A cysteine in a loop of alkylmercury lyase from Microbacteriaceae lies in the midst of the site studied here, with other loops and short stretches of strand and helix around it. The binder is a helical minibinder of 94 residues. All structures and outcomes below come from computer prediction, and none has been measured in the laboratory.

Target sequence: MQIEVLHIDECPNLEDAMASLAEVLEELSLGHILITSTLIRSPAEAAKHRFAGSPTVLIEGLDAVPGTEPTSNLACRIYRDGQKIAGSPDKDSLRKAIQAHLRANNSE

Starting binder: GYSEEDLEEFSEEIVEIYKEIMEEIKRRGFSEEAKRLLEEMLEKMKEYGLSEDVQELLLKFAKFEAKRLTDELFINALKAYRDFLEENKDFFRQ

The two are predicted to dock like this:
Amino acid sequence: MQIEVLHIDECPNLEDAMASLAEVLEELSLGHILITSTLIRSPAEAAKHRFAGSPTVLIEGLDAVPGTEPTSNLACRIYRDGQKIAGSPDKDSLRKAIQAHLRANNSE
Amino acid sequence: GYSEEDLEEFSEEIVEIYKEIMEEIKRRGFSEEAKRLLEEMLEKMKEYGLSEDVQELLLKFAKFEAKRLTDELFINALKAYRDFLEENKDFFRQ
């Protein structure tokens, strides 16, 4: 399982995203999975990745939070968590995305 | 422009962040378009009834971006936030 976090330089929300990912992975007994971070420096670089604002979490190359359009804007990403607005994805969304990939992989 | 009277509708913390961004815009020589979009962002936050927590979040994003992006990239980021506010205006009324 490959987990990648796309982010802009000194993104204020990167630490929270990484911490939430690490916590979810530990809860699922996947604490050995490495989280790779990728710096997006320009609109051209954003266009070459599935970037949807900083940070973007990709699990097996797919955005962990479905329904978000890719963008070349080098902006902080706004996450809607039920009735809350945040700068990083919530743990429940991350857990659901990881578990979906685990189910897909087991069916192969 | 946005006057001190217009800012009375916002908390002291929100006004402080807004003024910091405007100072950065002036210091870096950003365009009038950047200034206008920031003022529009405040106007939409008031019009759509955003809570102070969400106002603070979005302004802190804009502050970070004003320090790091070029004028054109900053403008594009503010336009993205404007689009987000418009697309979610019904959510904020809750």

The cysteine is the target's C76, and the binder meets the site mainly through helices 4 and 5 and the loop between them. Each candidate is made from the current lead, the best design so far, and compared with it.

## Candidate 1: L69H

Is L69H tolerated without loss of predicted affinity?

Result: Yes, and predicted affinity even improves.

In the binder's loop, L69 rests against the target's L74. Histidine replaces this nonpolar contact with a hydrogen bond to the L74 backbone. Nearby, binder L73 gains contact with L74 and binder Y81 settles against target C76, while binder E65 leaves target A75. Loops often expose backbone groups that leucine cannot bond to, and satisfying one plausibly explains the gain. L69H is carried forward.

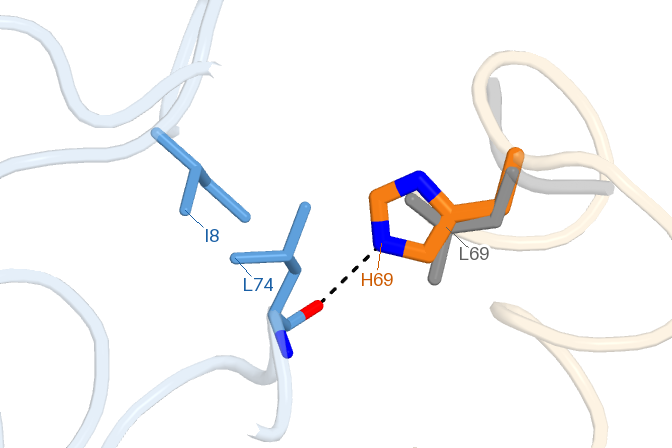
L69H beside target I8 and L74, with the old side chain in gray, the new one in orange and the target's residues in blue. The close-ups each come from a single predicted structure, whose polar contacts are dashed; the discussion ignores those that don't recur across predictions.

## Candidate 2: N76Y

Would N76Y make the modelled binder worse or better at binding the target?

Result: Much worse.

The binder's N76, on helix 5, only grazes the target's N73, and tyrosine does no more. The changes come elsewhere: binder F64, L73 and Y81 lose their packing against target C11, L74 and C76 respectively, although binder H69 gains some against L74. The bulky ring may disturb how its neighbours sit while adding little itself.

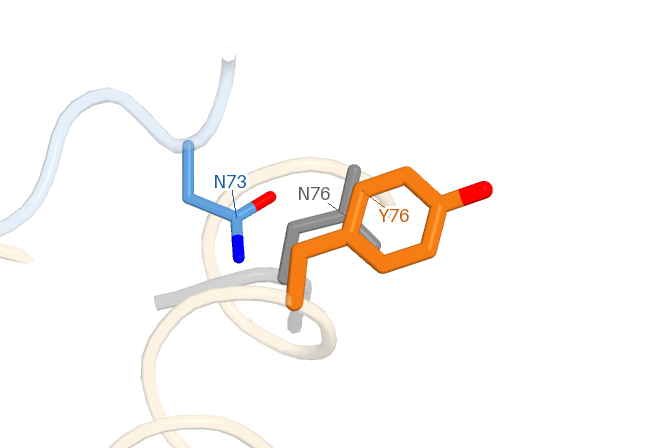
N76Y near the target's N73.

## Candidate 3: N76D

What is the predicted effect of N76D on complex formation?

Result: It is predicted to be essentially unaffected.

Aspartate is about the size of asparagine and brushes the target's N73 just as lightly. This edge position seems indifferent to a negative charge, suggesting that tyrosine's difficulty is its bulk. The current lead stays.

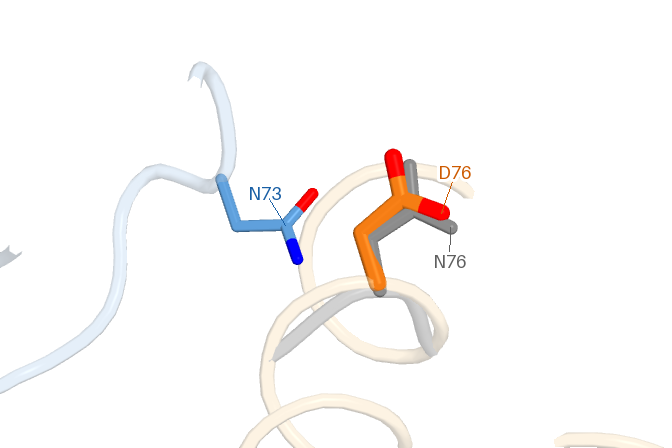
N76D shown with target N73.

## Candidate 4: N76G+A80N

How does N76G+A80N fare in the predictions against the current lead?

Result: It fares better.

Both mutations lie on binder helix 5. G76 remains marginal to the target's N73, while position 80 goes from skimming target N73 and A75 as alanine to fitting against both as asparagine. A modest polar side chain could suit this partly polar loop, and glycine one turn away may leave it room. Neither is tested alone, so the credit belongs to the pair, and both are carried forward.

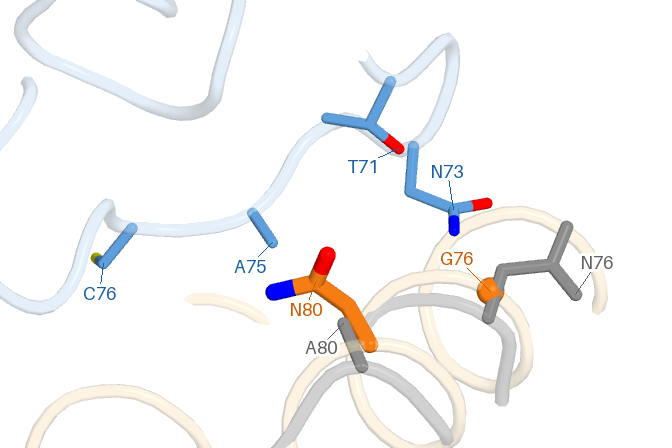
N76G+A80N facing target T71, N73, A75 and C76.

## Candidate 5: F61E

Is F61E expected to favour or disfavour binding?

Result: It is expected to disfavour binding.

From helix 4, the binder's F61 spans target N13, C76, I78 and G87. Glutamate forms a hydrogen bond to N13 and still touches C76, but gives up I78 and G87. The new bond apparently cannot repay the lost nonpolar cover, and a charge is costly to place in such surroundings.

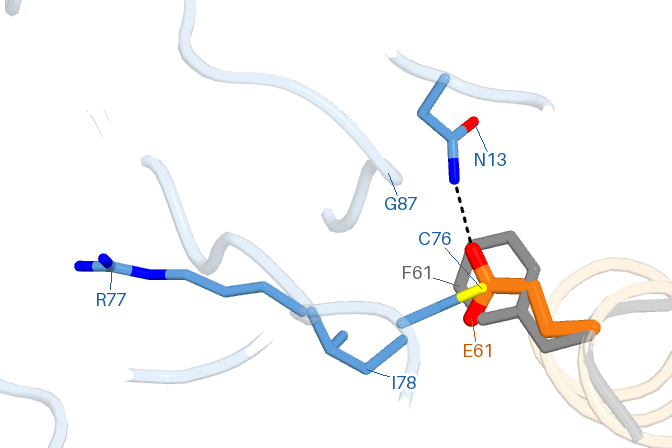
F61E among target N13, C76, R77, I78 and G87.

## Candidate 6: L57M

Can the binder take L57M without losing predicted affinity?

Result: Yes, predicted affinity is about unchanged.

Binder L57, on helix 4, lies against the target's strand residues I85 and A86. Methionine is similarly sized and nonpolar, and it keeps both contacts. With no clear gain, leucine stays.

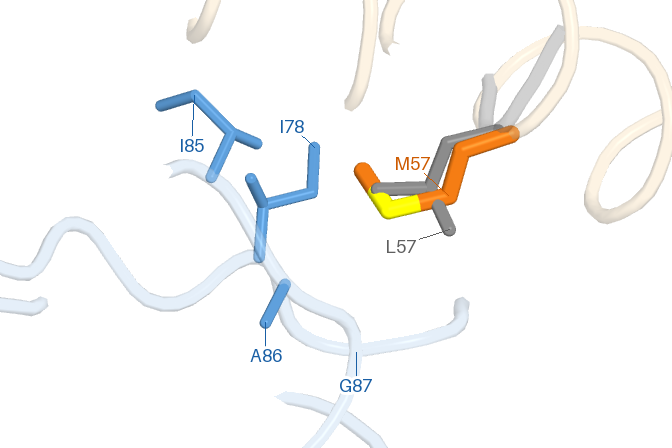
L57M with target I78, I85, A86 and G87.

## Candidate 7: L58N+N88S

Would L58N+N88S leave predicted binding worse or better?

Result: Much worse.

In the current lead, binder L58 on helix 4 presses against target I78, and binder N88 on helix 5 hydrogen-bonds to target R80. The variant cannot be placed reliably on the target, so its contacts are unknown. Asparagine is a poor partner for isoleucine, and serine may be too short to reach the arginine, but either or both could be responsible.

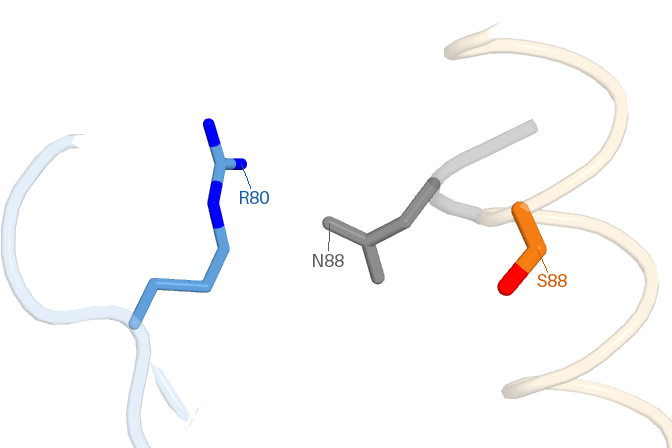
N88S near target R80, with the variant laid onto the earlier design's pose.

## Candidate 8: Y81H+R93M

What should Y81H+R93M do to complex formation?

Result: Complex formation is predicted to be favoured.

Binder Y81, on helix 5, touches target A75, C76 and I78 and hydrogen-bonds to the C76 backbone. Histidine keeps only the I78 contact. Position 93, near the binder's end, has no lasting contact with the target as either arginine or methionine.

The contacts do not explain the gain. A smaller ring may fit more comfortably, or methionine may act through the binder's own structure. Both mutations are carried forward.

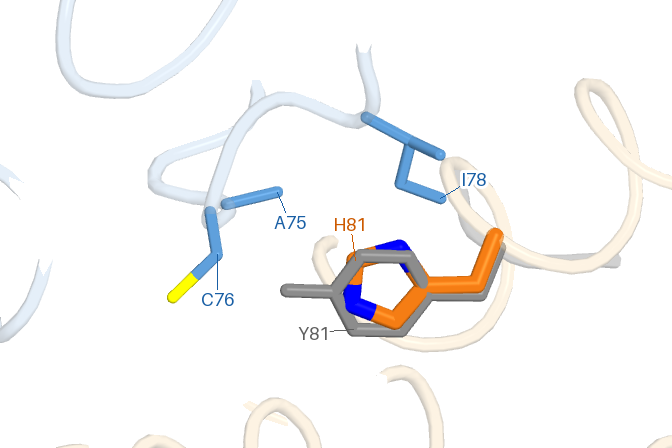
Y81H beside target A75, C76 and I78.

## Candidate 9: L57Q

How does the modelled L57Q variant compare with the current lead?

Result: It fares about equally.

Glutamine at binder position 57 keeps target I85 but lets go of A86. Binder V54, L58 and F84 pick up target K84, I85 and R80 respectively, while binder F61 loses N13 and F91 loses Q83. These shifts seem to balance, and tolerance of a polar side chain suggests that position 57 is partly exposed. The mutation is not kept.

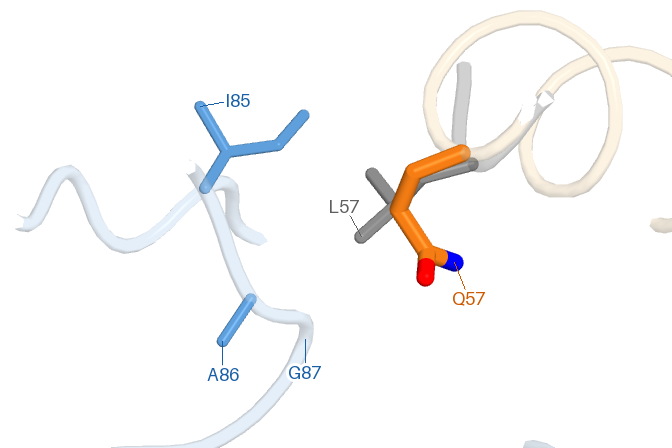
L57Q next to target I85, A86 and G87.

## Candidate 10: A77F+N80F

Does the prediction have A77F+N80F favouring or disfavouring binding?

Result: It strongly disfavours predicted binding.

On binder helix 5, position 77 touches target A75 both before and after. F80 keeps the asparagine's contacts with target N73 and A75 and reaches T71 too, while binder H81 gains a hydrogen bond to the target's C76 backbone. More contact is no guarantee of a better fit. The large rings may crowd this loop, though their separate effects are unknown.

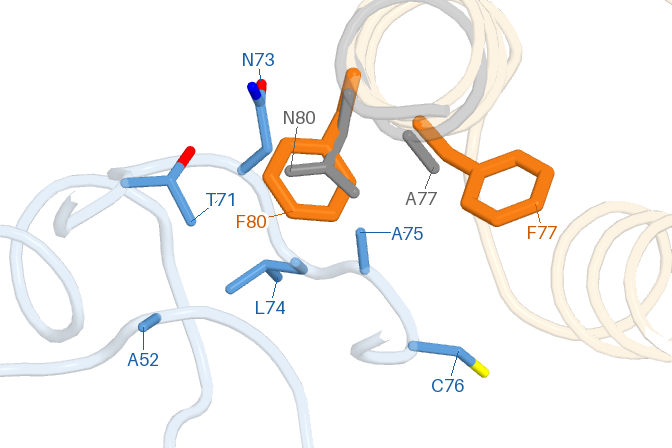
A77F+N80F with target A52, T71, N73, L74, A75 and C76.

## Candidate 11: H81F+F84Y

Is H81F+F84Y tolerated without a drop in computed affinity?

Result: No, computed affinity drops sharply.

Both of these helix 5 positions still touch the target's I78, but binder F61 no longer does. Losing histidine's polar ring, adding a hydroxyl beside a nonpolar residue, or both, may upset the way the binder's rings share I78.

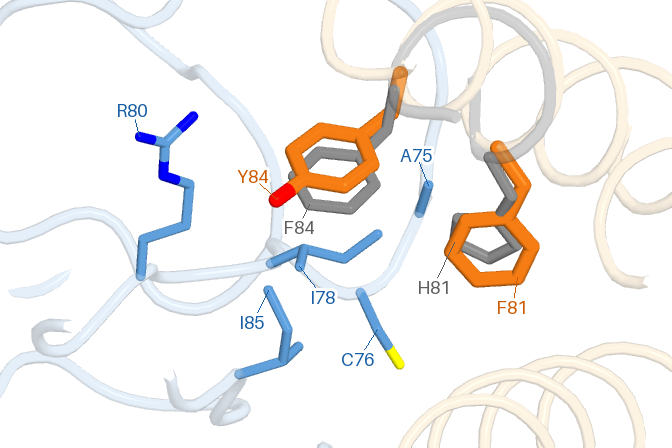
H81F+F84Y around target I78, with A75, C76, R80 and I85.

## Candidate 12: L59Y+H69G

Would L59Y+H69G be expected to make binding worse or better?

Result: Much worse, by prediction.

Binder position 59, on helix 4, makes no sustained target contact before or after. Glycine at 69 loses the hydrogen bond to the target's L74 backbone and may loosen the binder's loop, while binder F84 gains contact with target R80. The lost bond is a plausible cause, given candidate 1, but tyrosine could also disturb the binder's fold.

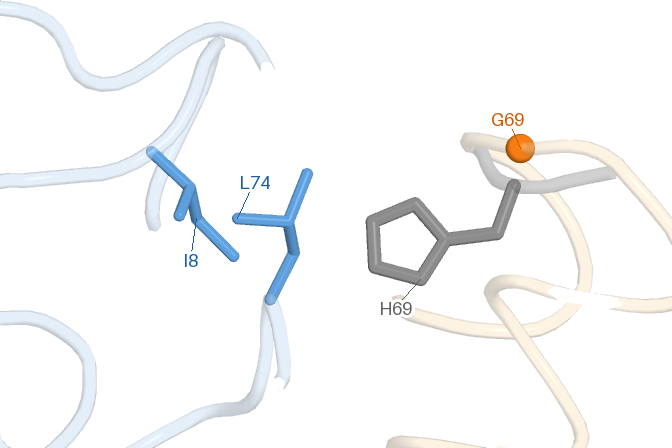
H69G near target I8 and L74.

## Candidate 13: F64N+H69Y

What outcome is predicted for complex formation with F64N+H69Y?

Result: It is predicted to be strongly disfavoured.

Binder F64, on helix 4, covers target I8, E10, P12 and C76, whereas asparagine reaches only P12. Y69 preserves the backbone hydrogen bond to target L74 and also leans against that residue. Binder H81 loses target I78. Removing the broad ring at 64 seems the likelier cause, although the pairing leaves tyrosine's effect unresolved.

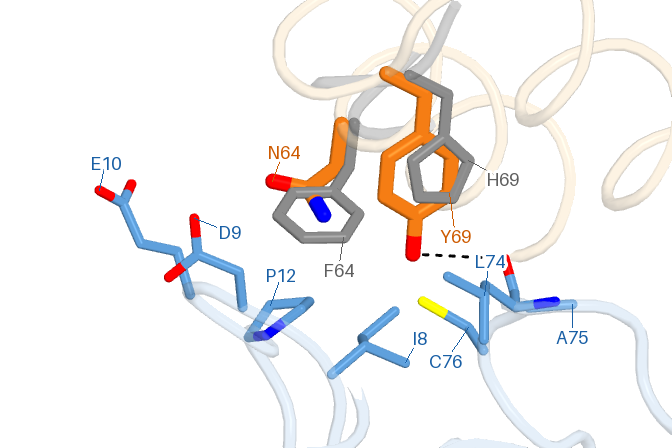
F64N+H69Y with target I8, D9, E10, P12, L74, A75 and C76.

## Candidate 14: L57F

How does L57F fare against the current lead in the model?

Result: It fares worse.

Phenylalanine at binder position 57 keeps target I85 and A86 and extends to G87, which binder F61 loses. Binder F84 gains target R80. Since methionine and glutamine are both tolerated here, the rigid ring may be competing with F61 for space.

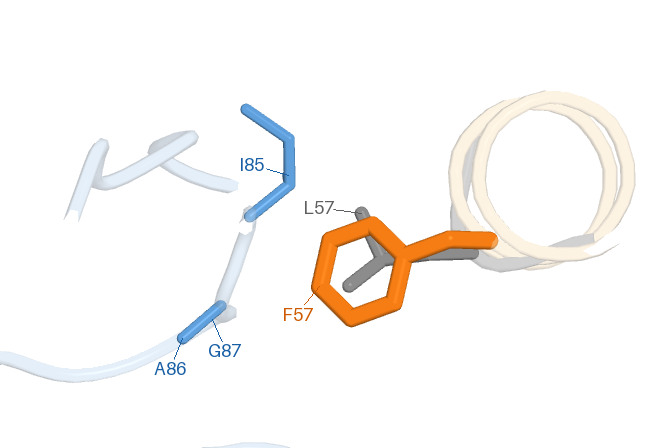
L57F against target I85, A86 and G87.

## Candidate 15: F92Y

Does F92Y favour or disfavour predicted binding?

Result: It does neither.

Near the end of binder helix 5, F92 contacts target I85, whereas tyrosine lies against the more polar R80 and Q83. Binder L58 and F84 take up I85, and F84 also meets R80. Meanwhile binder F61 loses target N13 and F91 loses Q83. This edge seems able to rearrange at little cost, and the current lead stands.

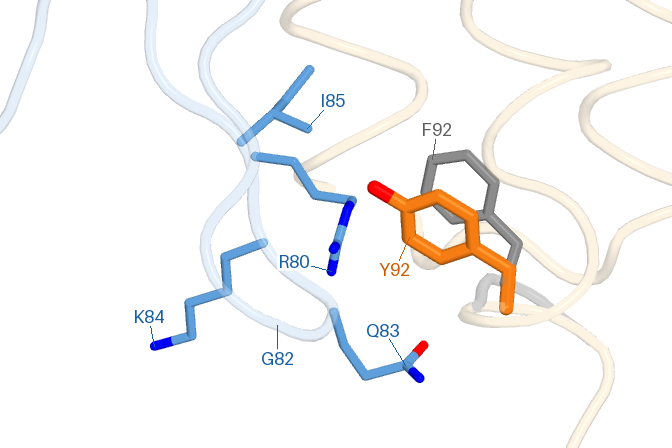
F92Y with target R80, G82, Q83, K84 and I85.

## Candidate 16: F84V

Is F84V tolerated with predicted affinity intact?

Result: No, predicted affinity falls.

Valine at binder position 84 still touches target I78, but binder H81 loses I78 and binder F61 loses target N13. The larger phenylalanine probably supports the neighbouring rings as well as making its own contact. Valine's branched shape is also less suited to a helix.

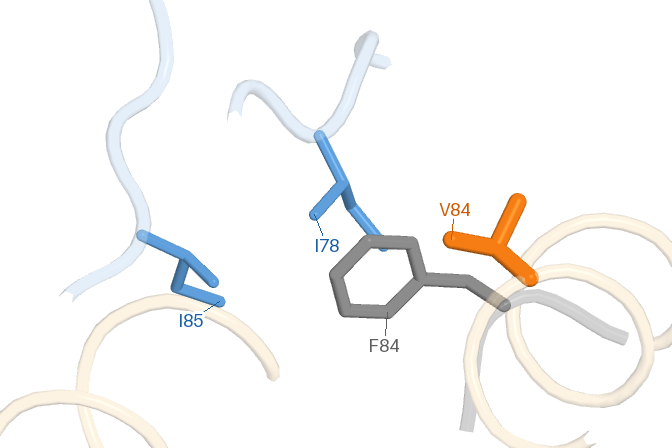
F84V beside target I78 and I85.

## Candidate 17: H81F+N88F

Would H81F+N88F make the computed binding worse or better?

Result: Much worse.

In the current lead, binder H81 touches target I78 and binder N88 hydrogen-bonds to target R80. No dependable arrangement emerges for the variant. A phenylalanine side chain cannot replace that hydrogen bond, and H81F also appears in the poorly faring candidate 11, so both mutations are suspect.

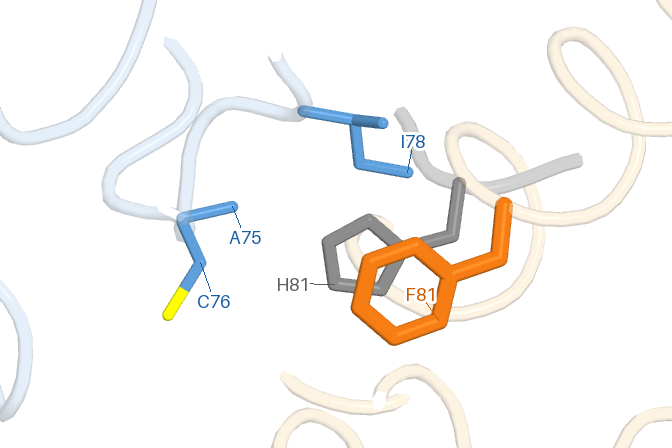
H81F with target A75, C76 and I78.

## Candidate 18: R68Q+F91L

What effect is R68Q+F91L predicted to have on complex formation?

Result: It is predicted to leave it about the same.

On binder helix 4, glutamine gives up R68's salt bridge to target D9 but stays against E10. On helix 5, F91 touches target R80, Q83 and I85, while leucine keeps R80, makes a backbone hydrogen bond with Q83 and loses I85.

Elsewhere, binder L58, H69 and F84 gain packing against target I85, L74 and R80 respectively, as binder F61 loses N13 and F92 loses I85. The salt bridge and ring may be dispensable, or these changes may offset one another. Neither mutation is kept.

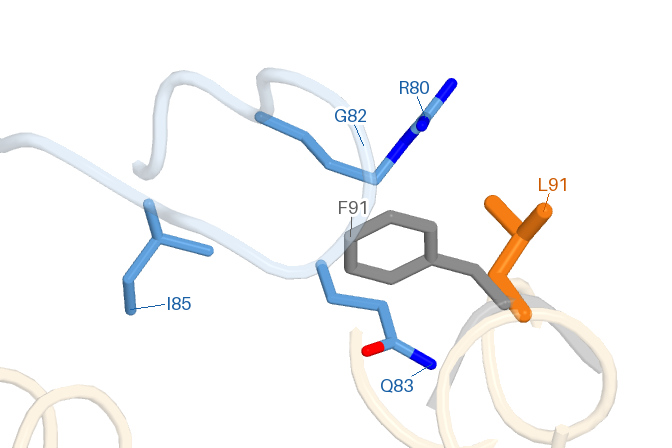
F91L near target R80, G82, Q83 and I85.

## What the predictions favour

The best design overall is candidate 8, which carries L69H+N76G+A80N+Y81H+R93M. It is predicted to bind far better than the starting design, and its interface is modelled with confidence.

Final binder: GYSEEDLEEFSEEIVEIYKEIMEEIKRRGFSEEAKRLLEEMLEKMKEYGLSEDVQELLLKFAKFEAKRHTDELFIGALKNHRDFLEENKDFFMQ

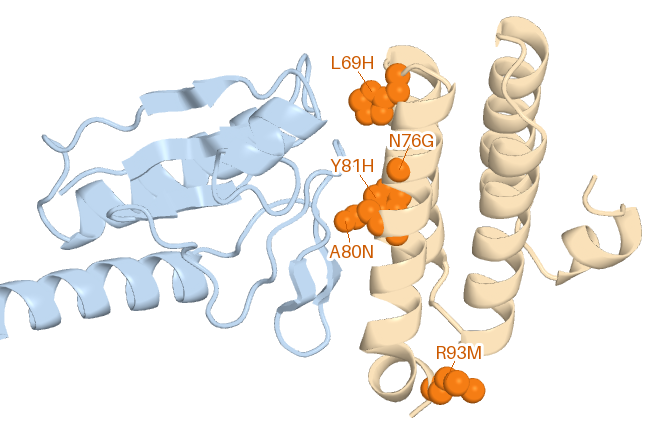
The whole final complex, with the target in pale blue, the binder in pale orange and the side chains that differ from the start as orange spheres.

The predictions favour a nonpolar centre over the target's C76 and I78. Binder F61 and F84 each do better than the replacement tested alone, and F64, reaching toward target I8 and P12, looks important on the evidence of a paired change. Binder V54, L57 and L58 extend this surface over target I78, I85 and A86.

Around that centre, the favoured design has polar side chains: E65 and H69 bond to the backbone of target C76 and L74, and N88 bonds to target R80. Of these, only histidine at 69 is shown to help by a single mutation. Along the target's N73 to I78 stretch, the predictions favour small or moderate side chains, namely binder G76, A77, N80 and H81, though this evidence comes mostly from pairs.

There appears to be some freedom at binder positions 57 and 92, and perhaps at 68 and 91. The predictions argue against a charge at 61, a small side chain at 84, and large rings at 57 or 76. Pairs that put phenylalanine at 77, 80 or 81, or that replace N88, also fare much worse, so added bulk along helix 5 is best avoided even when it adds contacts.